The target is DUF3575 domain-containing protein from a Marinimicrobia bacterium, and the binder is an antibody Fv, with each chain numbered sequentially from its first residue.

Target sequence: MKRMIFIMALSLPVAQGQLIKLLPSWTTYSSKGLFDHRGGFSFYSVSKVRSLSEKRQLHLSAGSSLFIHSVTAGMRNDFDSPLSFFNRSYAVTSLALWALPTQTSESMNLRPVASVSLGLEKDLSEKTSLHMGLLIGGSVSGKGSGVDIYPVPTLSYVKRW

Starting heavy-chain and light-chain sequences: VH: QVQLVQSGSEVKKPGASVTVSCKASGYTYDRQKIHWVRQAPGQGLEWIGWIFLQPEAENYGQKFEDRVSMTRETSISTAYMELRSLRSDDTAVYYCLTVRELAPGMREYWGQGTLVTVSS VL: DIQMTQSPSTLSASVGDRVTITCRASQTISNKLAWYQQKPGKAPNILIYKASNVNNGVPARFSGGGSGTEFTLTISGLQPDDFATYYCQQDYSRRLTFGQGTKVEIK

The predicted pose of the binder on its target:
């Protein structure tokens, strides 16, 4: 029963409406697609973002995939794109707390995951963009001294609210 | 649609200061620069500087560093450009603008311009 | 600041002519150059960005070229609507600069 109630009690569309009102000085983004670039391993996420400089942002996110629900905090740095089609490249470092179902399905396992994401962004409209790249996450193995590694591609459609 | 609306024209004497405002509507982008450019009558375009509405950052052209200040009022999405110690050669139309690459191509939005006249 | 020098300052041409305007930067700016068109009493608009990309809605007779320190804007088959002033502009540095402009006049 741990800390899963917050994630499981709200669908992301309902959470998005509440999150828009939270931290009103931060900018709200939603993301959908294959895994997003923010480190939650989410198909669907809502984020609060604050710019720290021209090229650096801080984010807090909540997201969900088929089996993984997560909250994430991280930092993004922007760079020039090596490819003319894309507006910019980025690096994201993040820490997520994954909630995974147990075999009993009455509770969720909590797993902290650190990640690095690298990618390219294309602005599609005034409020929308496409992100694509690669993310590598890592977590301490529950069985000992090992580290579990989670490499995934990222591809997402991102909207500013 | 992004829209930039500037304050009205002003007449100033040499040595005075002027402040031009630029209100962005439609929406504000995180990390979107607002540039300031001027054009004296019959002359070319001259970049003054840029400011973010968020984060707090600005950058000034070398010619203007000593005389210009840019500020913001984020809650009303407004940028301000102050030019001090005015001279007659500061007479110009002052524009704010945003420029952003979107698919397809570049998108530019210009304010309507603010005529500042410096005369005795 | 990076200095941008356009040539010629004024160019007289007839409808149908091919005209070329050059822009030289005081240091390399990679491909971070834009070309603007301005008609009297109006705000400028972007024709070319990243040295050679033709902006959406810009006629195909406009093209851009060059990289590093030397750049060109070419108008092939000049039309009456093309008599205007043209500016190059760099955004390689955090401090942007414009060329002094090239006025294209009807001969």
């Amino acid at each position: 029963m741990k800390r899963m109630i917050f994630i499981m009690a709200l669908s992301l569309p309902v959470a998005q409406g509440q999150l828009i009102k939270l931290l009103p000085s931060w900018t709200t983004y939603s993301s959908k697609g294959l895994f997003d670039h923010r480190g939650g391993f989410s198909f669907y996420s809502v984020s609060k973002v604050r710019s720290l400089s021209e090229k650096r942002q801080l984010h807090l996110s909540a997201g969900s995939s088929l089996f993984i629900h997560s909250v994430t905090a991280g930092m993004r740095n922007d760079f020039d794109s090596p490819l003319s089609f894309f507006n910019r490249s980025y690096a994201v470092t993040s820490l997520a707390l994954w909630a995974l179902p147990t075999q009993t399905s009455e509770s969720m396992n909590l797993r902290p995951v650190a990640s690095v994401s690298l990618g390219l962004e294309k602005d599609l409209s005034e409020k929308t963009s496409l992100h694509m790249g690669l993310l590598i996450g890592g977590s301490v193995s529950g069985k000992g001294s090992g580290v579990d590694i989670y490499p995934v591609p990222t591809l997402s459609y991102v909207k500013r609210w | 649609q992004v829209q930039l609306v500037q304050s009205g024209s002003e007449v100033k004497k040499p040595g005075a200061s002027v402040t031009v405002s630029c209100k962005a509507s439609g929406y504000t982008y995180d990390r979107q620069k607002i540039h300031w450019v001027r054009q004296a009558p019959g002359q070319g375009l001259e970049w003054i500087g840029w400011i973010f509405l968020q984060p707090e950052a600005e950058n000034y052209g070398q010619k203007f560093e000593d005389r210009v200040s840019m500020t913001r009022e984020t809650s009303i999405s407004t940028a301000y450009m102050e030019l001090r110690s005015l001279r007659s050669d500061d007479t110009a139309v002052y524009y704010c603008l945003t420029v952003r690459e979107l698919a397809p191509g570049m998108r530019e939005y210009w304010g309507q311009g603010t005529l500042v006249t410096v005369s005795s | 600041d990076i200095q941008m020098t356009q040539s010629p300052s004024t160019l007289s041409a007839s409808v149908g002519d091919r005209v070329t305007i050059t822009c030289r930067a005081s240091q390399t700016i990679s491909n971070k150059l834009a070309w603007y068109q301005q008609k009297p009493g109006k705000a400028p608009n972007i024709l070319i960005y990243k040295a050679s990309n033709v902006n959406n809605g810009v006629p195909a007779r406009f093209s851009g070229g060059g990289s590093g320190t030397e750049f060109t804007l070419t108008i092939s088959g000049l039309q009456p609507d093309d008599f205007a002033t043209y500016y190059c502009q760099q955004d390689y540095s955090r401090r942007l600069t414009f060329g002094q402009g090239t006025k294209v006049e009807i001969k």

The structures and the binding outcomes described here were all computed from predicted models and their interfaces; none has been measured.

### Round 1: heavy-chain A103I and light-chain S30N

Heavy-chain A103 sat in CDR-H3, where its backbone hydrogen-bonded to the backbone of target D123 and its small side chain rested against target L124. Light-chain S30, in CDR-L1, had no lasting contact with the target. The substitutions made these residues isoleucine and asparagine.

The new design was expected to be a stronger binder than the start, so both substitutions were carried forward. I103 now lay against target K122 and L124, and its backbone hydrogen bond moved to L124. Light-chain N30 still made no lasting contact. A likely reason is that the larger greasy side chain covered more of the target than alanine could, though the pair was not tested separately.

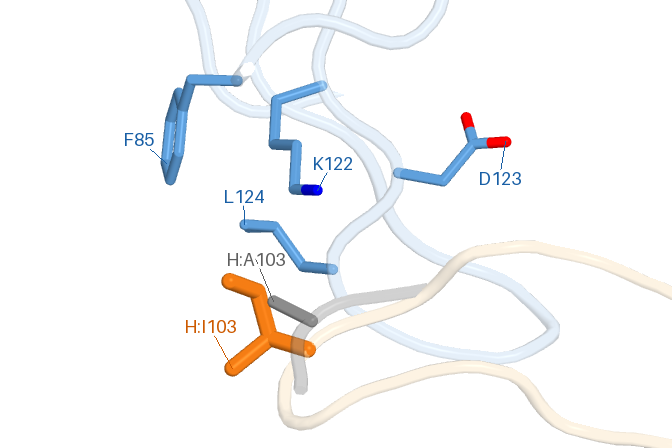
Heavy-chain A103I, with the old side chain in gray, the new one in orange, and target residues F85, K122, D123 and L124 in blue. These views use one predicted model apiece and draw its polar contacts as dashes; some don't hold up in repeat predictions, and the text doesn't count them.

### Round 2: heavy-chain F52L and Q54K

Both positions are in CDR-H2. Heavy-chain F52 lay against target E54, while Q54 had no lasting partner. This round replaced them with leucine and lysine.

Again the prediction favored the change: this version was expected to be a stronger binder than the incumbent, and it took over that role. L52 kept the contact with target E54, and K54 gained a hydrogen bond to target T27. Elsewhere, heavy-chain D30 lost a hydrogen bond to target Y29. The new polar contact may have helped, but the round cannot divide the benefit between the two substitutions.

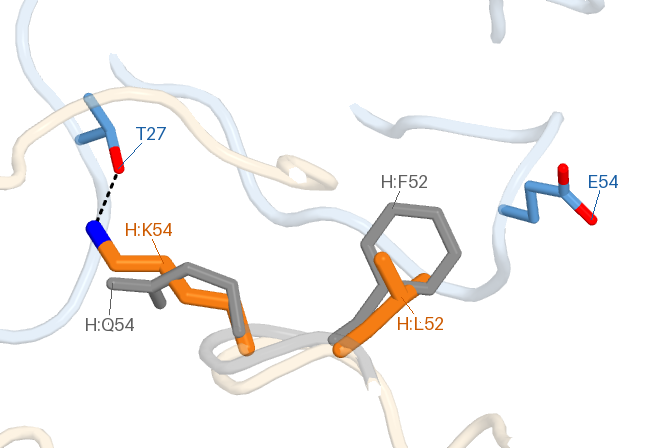
Heavy-chain F52L and Q54K, shown with target residues T27 and E54.

### Round 3: heavy-chain L52Q and E101L

The first substitution replaced the newly acquired L52, which touched target E54, with a polar glutamine. The second replaced E101 in CDR-H3. That glutamate did two jobs: its backbone hydrogen-bonded to target N87, and its acidic side chain formed a salt bridge with target K122.

The double variant was expected to be a far weaker binder, and the incumbent stayed. Its modelled placement was too uncertain for new contacts to be read. Leucine has no charge with which to answer K122, which is a plausible part of the loss, but L52Q could have contributed too.

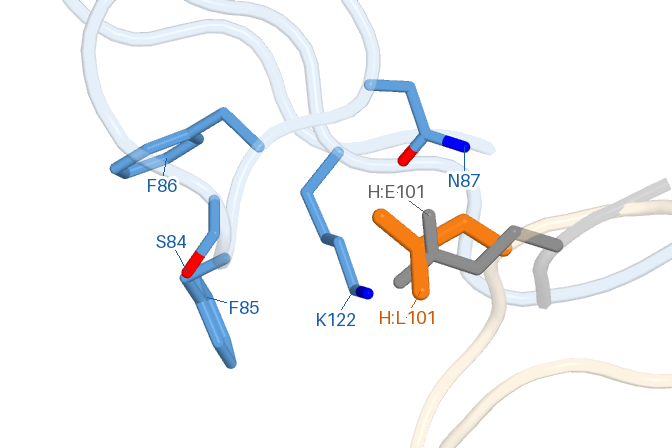
Heavy-chain E101L, shown with target residues S84, F85, F86, N87 and K122.

### Round 4: heavy-chain Y29F and E101R

Heavy-chain Y29, in CDR-H1, lay against target R160; phenylalanine keeps the ring but drops the hydroxyl. At position 101, the glutamate that paired with target K122 became arginine, reversing the charge.

This too was expected to be a far weaker binder than the incumbent, which was retained. No trustworthy new contacts emerged from the model. An arginine facing K122 would replace attraction with repulsion, a likely contributor, although Y29F was changed at the same time.

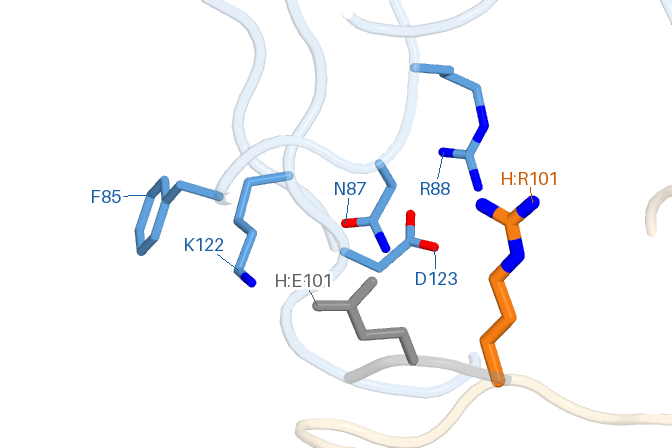
Heavy-chain E101R, shown with target residues F85, N87, R88, K122 and D123.

### Round 5: heavy-chain P55A, V99L and R107H, and light-chain L96W

Heavy-chain P55, in CDR-H2, touched target S51, L52 and S53. In CDR-H3, V99 had no lasting contact and R107 only grazed target E126. Light-chain L96, in CDR-L3, was also without a lasting contact. They became alanine, leucine, histidine and tryptophan.

The four-part variant was expected to be a stronger binder, and all four substitutions joined the incumbent. The contacts do not readily explain why. A55 kept only the contact with S51, H107 still just grazed E126, and L99 and W96 gained no lasting contact. Heavy-chain K54 even came near target R160, a pairing of like charges. Any of the four could be responsible.

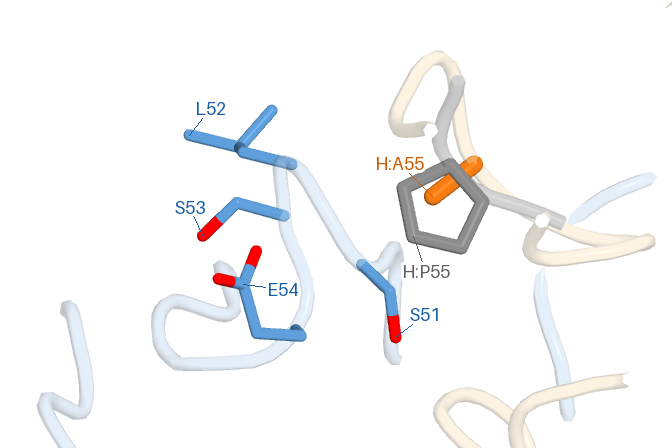
Heavy-chain P55A, shown with target residues S51, L52, S53 and E54.

### Round 6: light-chain N53I and D91S

Light-chain N53, in CDR-L2, and D91, in CDR-L3, both lacked lasting target contacts. Isoleucine made the first greasy; serine removed the acidic charge of the second.

The expected binding was about the same, so neither substitution was kept. I53 made only a slight contact with target S84, and S91 made none that lasted. The salt bridge between heavy-chain E101 and target K122 was missing from this model, yet the prediction hardly moved; the contacts do not explain that.

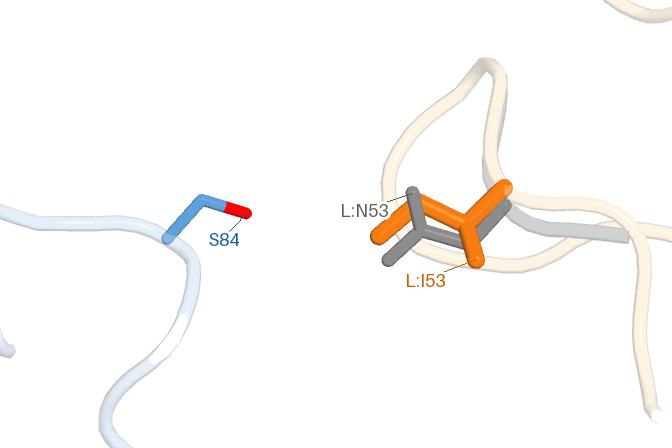
Light-chain N53I, shown with target residue S84.

### Round 7: heavy-chain K33D and E101Y, and light-chain K50Y and R94E

This round changed four residues with defined roles. Heavy-chain K33, in CDR-H1, lay against target E54. Heavy-chain E101 held target N87 through its backbone and K122 through its side chain. Light-chain K50, in CDR-L2, hydrogen-bonded to the backbone of target S84, and light-chain R94, in CDR-L3, formed a salt bridge with target E54.

Together the substitutions were expected to make a far weaker binder, and the incumbent stood. The resulting placement could not be trusted in detail. Putting acids at heavy-chain 33 and light-chain 94 would set negative charge near E54, and tyrosine at heavy-chain 101 cannot replace the glutamate's charge. These are reasonable suspects, not separately proven causes.

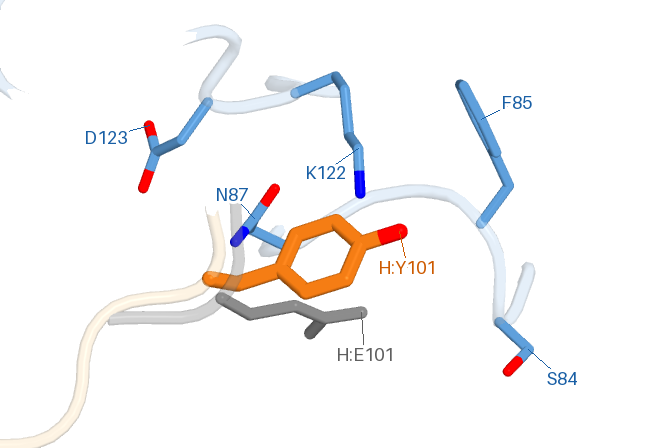
Heavy-chain E101Y laid onto the earlier design's pose, with target residues S84, F85, N87, K122 and D123.

### Round 8: heavy-chain K54N and L102V

Heavy-chain K54 was now close to target R160, with like charges facing each other. In CDR-H3, L102 reached across target D123, L124, S125 and E126. The substitutions were asparagine and valine.

Despite removing the like-charge approach, the variant was expected to be a weaker binder than the incumbent and was not adopted. N54 only brushed target S51, and V102 kept contact with S125 alone. Heavy-chain H107 gained a hydrogen bond to E126, while R100 lost its salt bridge there. The shorter valine probably covered less surface, but K54N may also have mattered.

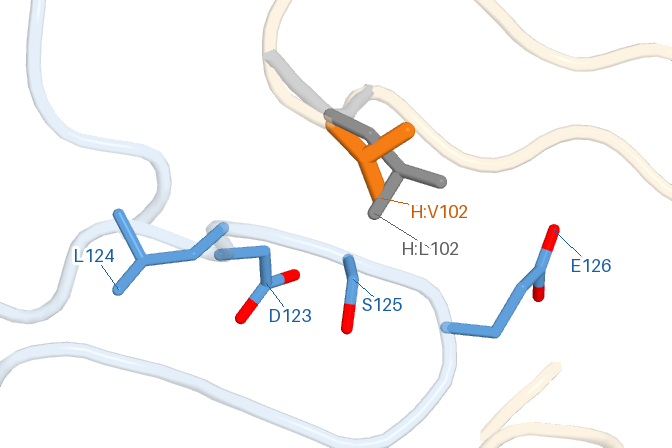
Heavy-chain L102V, shown with target residues D123, L124, S125 and E126.

### Round 9: heavy-chain L102V and light-chain K32Q

Valine returned at heavy-chain 102, replacing the leucine that spanned D123 to E126. Its partner this time was light-chain K32Q in CDR-L1, where the lysine had formed a salt bridge with target D80.

Once more the result was expected to be a weaker binder, leaving the incumbent in place. V102 again touched only S125, and Q32 had no lasting contact. Heavy-chain H107 and D30 gained hydrogen bonds to E126 and S51, but R100 lost its salt bridge with E126. The repeated loss of contact at 102 fits valine's smaller size; uncharged glutamine also gave up the pairing with D80.

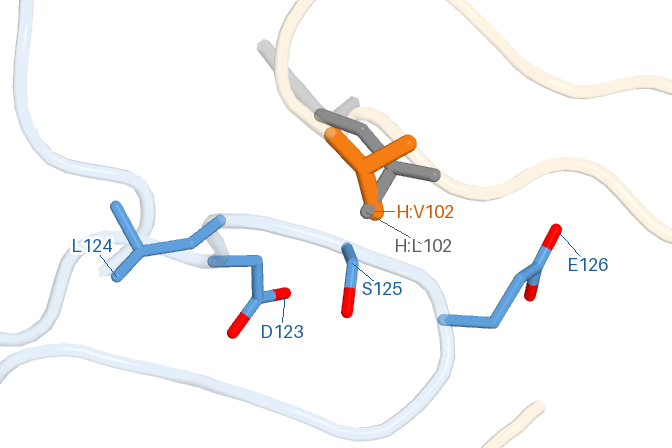
Heavy-chain L102V in the variant that also carried light-chain K32Q, shown with target residues D123, L124, S125 and E126.

### Round 10: heavy-chain L52S and K54W

In CDR-H2, L52 lay against target S53 and E54, while K54 remained near R160. Serine shortened the first side chain and made it polar; tryptophan turned the second into a large aromatic.

The pair was expected to be a weaker binder, so the incumbent was unchanged. S52 lost lasting contact, and W54 only skimmed target S25 and T27. Heavy-chain A55 gained contact with S53. Serine is probably too small to replace leucine's coverage, and the bulk of tryptophan did not yield a firm contact in compensation.

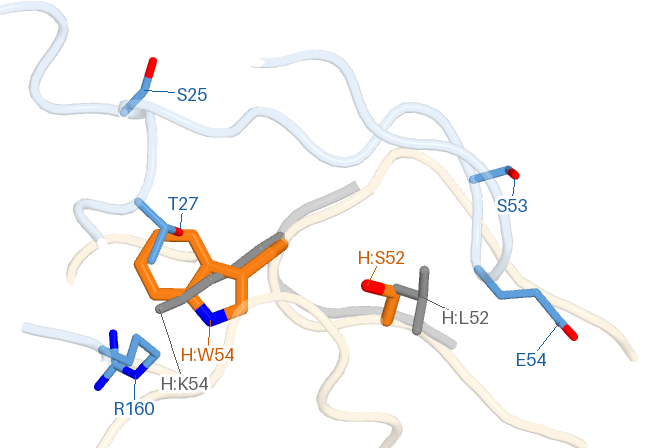
Heavy-chain L52S and K54W, shown with target residues S25, T27, S53, E54 and R160.

### Round 11: heavy-chain K33G and Y109N

Heavy-chain K33 touched target E54 from CDR-H1, and Y109 hydrogen-bonded to target E126 from CDR-H3. Glycine and asparagine took their places.

This variant was expected to be a far weaker binder, and it was set aside. Neither new residue kept a lasting contact, and heavy-chain R100 also lost its salt bridge with E126. Glycine has no side chain to reach E54, and asparagine is shorter than tyrosine, so lost reach is a likely explanation for the pair.

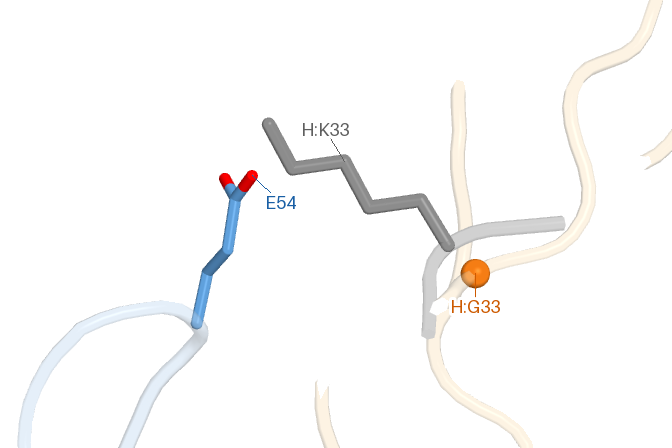
Heavy-chain K33G, shown with target residue E54.

### Round 12: heavy-chain L102R and I103A

These CDR-H3 neighbors both faced the target: L102 covered D123 through E126, and I103 lay against K122. Arginine introduced a long, positive side chain at 102, while alanine undid the earlier enlargement at 103.

The result was expected to be a far weaker binder than the incumbent, which remained. R102 did form a salt bridge with E126 and kept contact with D123 and S125, but A103 made only slight contacts with K122, D123 and L124. The salt bridge between E101 and K122 disappeared. One new charge pair evidently did not offset the combined changes in the model.

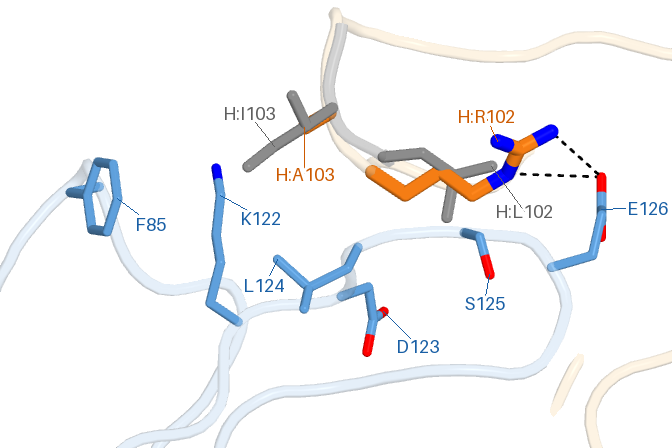
Heavy-chain L102R and I103A, shown with target residues F85, K122, D123, L124, S125 and E126.

### Round 13: heavy-chain D30H and E101L

Heavy-chain D30, in CDR-H1, hydrogen-bonded to target T27 and Y29 and also touched T27. E101 again supplied its backbone bond to N87 and side-chain salt bridge to K122. The replacements were histidine and leucine.

The variant was expected to be a weaker binder, and the incumbent held. H30 gained contacts with Y29, V49 and Q57, plus a backbone hydrogen bond to S51, while keeping a hydrogen bond to Y29. L101 preserved the backbone bond to N87 but not the salt bridge. Losing that charge pair is a plausible cause, since the added contacts at position 30 did not rescue the prediction.

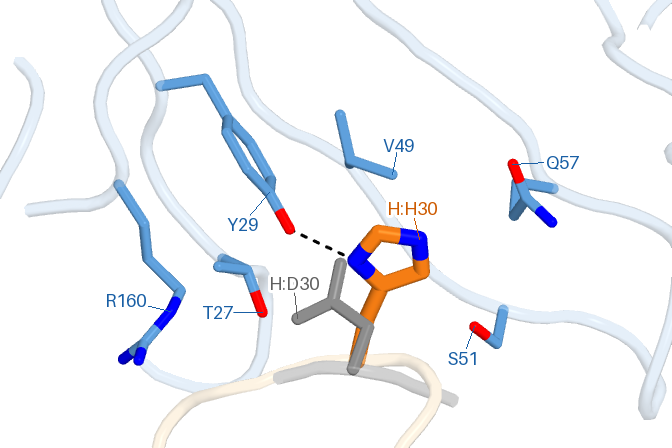
Heavy-chain D30H, shown with target residues T27, Y29, V49, S51, Q57 and R160.

### Round 14: heavy-chain Q32F and light-chain N53I

Heavy-chain Q32, in CDR-H1, and light-chain N53, in CDR-L2, had no lasting target contacts. Phenylalanine and isoleucine added greasy surface.

The pair was expected to bind about as well as the incumbent and was not kept. F32 only grazed target E126, and I53 only grazed S84. Other contacts shifted, including a lost hydrogen bond from heavy-chain R100 to the backbone of E126. More greasy surface seems to add little where it gains only a marginal contact.

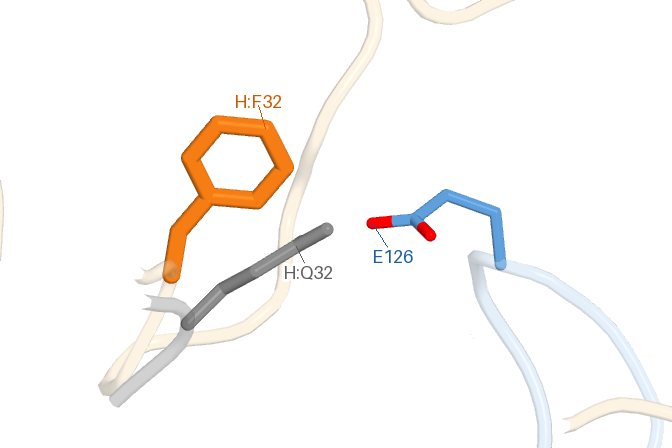
Heavy-chain Q32F, shown with target residue E126.

### Round 15: heavy-chain Y29E, D30L, R31K and Y109I

Three substitutions fell in CDR-H1. Y29 lightly touched target Y29, R88 and R160; D30 hydrogen-bonded to T27 and Y29; R31 touched E54 and Q57 and formed a salt bridge with D78, despite nearby R76 and R88. In CDR-H3, Y109 hydrogen-bonded to E126.

This combination was expected to be a weaker binder, so none of it was retained. E29 gained a salt bridge with R160, and L30 touched T27, Y29 and V49. K31 traded its partner D78 for E121, while I109 made no lasting contact. Leucine and isoleucine cannot replace the side-chain hydrogen bonds, a likely part of the loss despite the new charge pair.

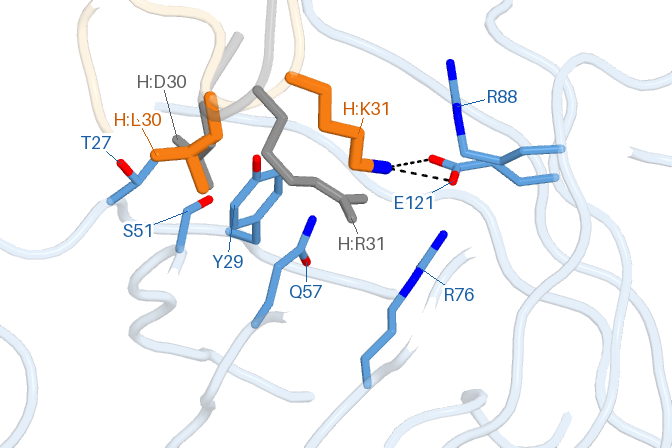
Heavy-chain D30L and R31K, shown with target residues T27, Y29, S51, Q57, R76, R88 and E121.

### Round 16: heavy-chain D30W and L102V

D30 still held target T27 and Y29, and L102 still covered D123 through E126. Tryptophan and valine replaced them.

The prediction was a far weaker binder, and the incumbent was kept. W30 moved onto S51, E54 and Q57, and V102 touched only D123 and S125. Heavy-chain R31 lost contact with Q57, and A55 lost contact with S51. Valine again covered less, while the bulky, uncharged tryptophan may have disturbed neighboring contacts.

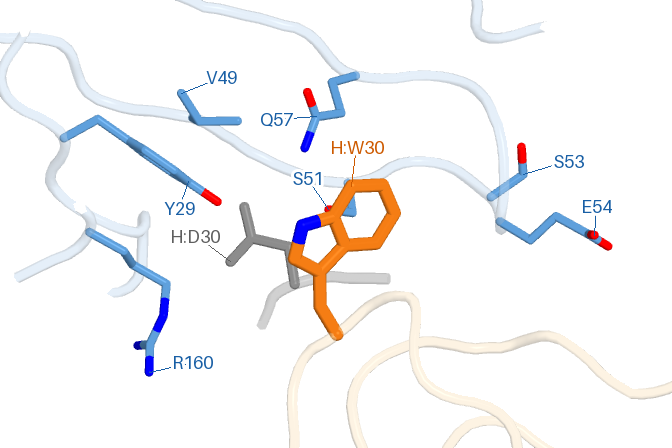
Heavy-chain D30W, shown with target residues Y29, V49, S51, S53, E54, Q57 and R160.

### The final design

The best design overall was the incumbent established in round 5. It carried heavy-chain A103I, F52L, Q54K, P55A, V99L and R107H, with light-chain S30N and L96W, and was expected to be a far stronger binder than the start.

Final heavy-chain and light-chain sequences: VH: QVQLVQSGSEVKKPGASVTVSCKASGYTYDRQKIHWVRQAPGQGLEWIGWILLKAEAENYGQKFEDRVSMTRETSISTAYMELRSLRSDDTAVYYCLTLRELIPGMHEYWGQGTLVTVSS VL: DIQMTQSPSTLSASVGDRVTITCRASQTINNKLAWYQQKPGKAPNILIYKASNVNNGVPARFSGGGSGTEFTLTISGLQPDDFATYYCQQDYSRRWTFGQGTKVEIK

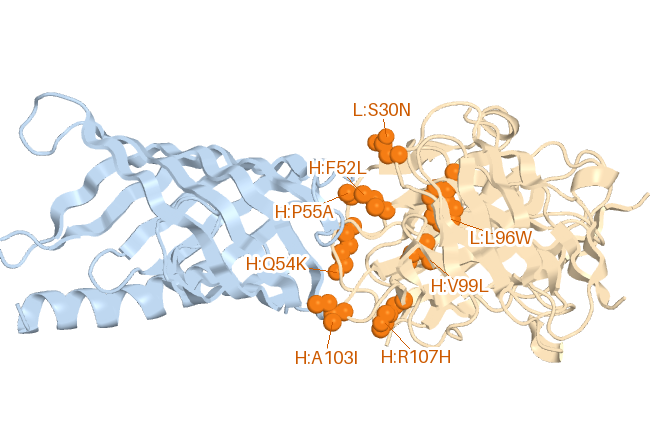
The whole final complex, with the target in pale blue, the binder in pale orange, and side chains changed from the start as orange spheres.

### What this target wants from a binder

The predictions favor a CDR-H3 that combines charge with greasy coverage. Heavy-chain 101 should stay acidic to pair with target K122: leucine, arginine and tyrosine all appeared in weaker variants, though always with other changes. Leucine suits heavy-chain 102 because it spans D123 to E126; valine lost coverage in three weaker combinations, and arginine fared poorly alongside I103A. Isoleucine looks favorable at 103. R100 complements D123 and E126, but was never itself varied.

Around target E54, the predictions favor positive heavy-chain K33 and light-chain R94, and advise against acids there. Leucine at heavy-chain 52 adds coverage that serine lost. At heavy-chain 30, a small acidic residue that hydrogen-bonds to T27 and Y29 appears safer than histidine, leucine or tryptophan, while tyrosine at 109 offers a hydrogen bond to E126. Light-chain K50 and K32 suit the S84 backbone and D80, respectively.

Lysine at heavy-chain 54 is a less certain preference, given its closeness to R160. Extra greasy bulk at heavy-chain 32 or light-chain 53 brought no clear predicted gain. Above all, avoid trading an established charge pair or well-covered surface for a new contact merely because it looks attractive on its own.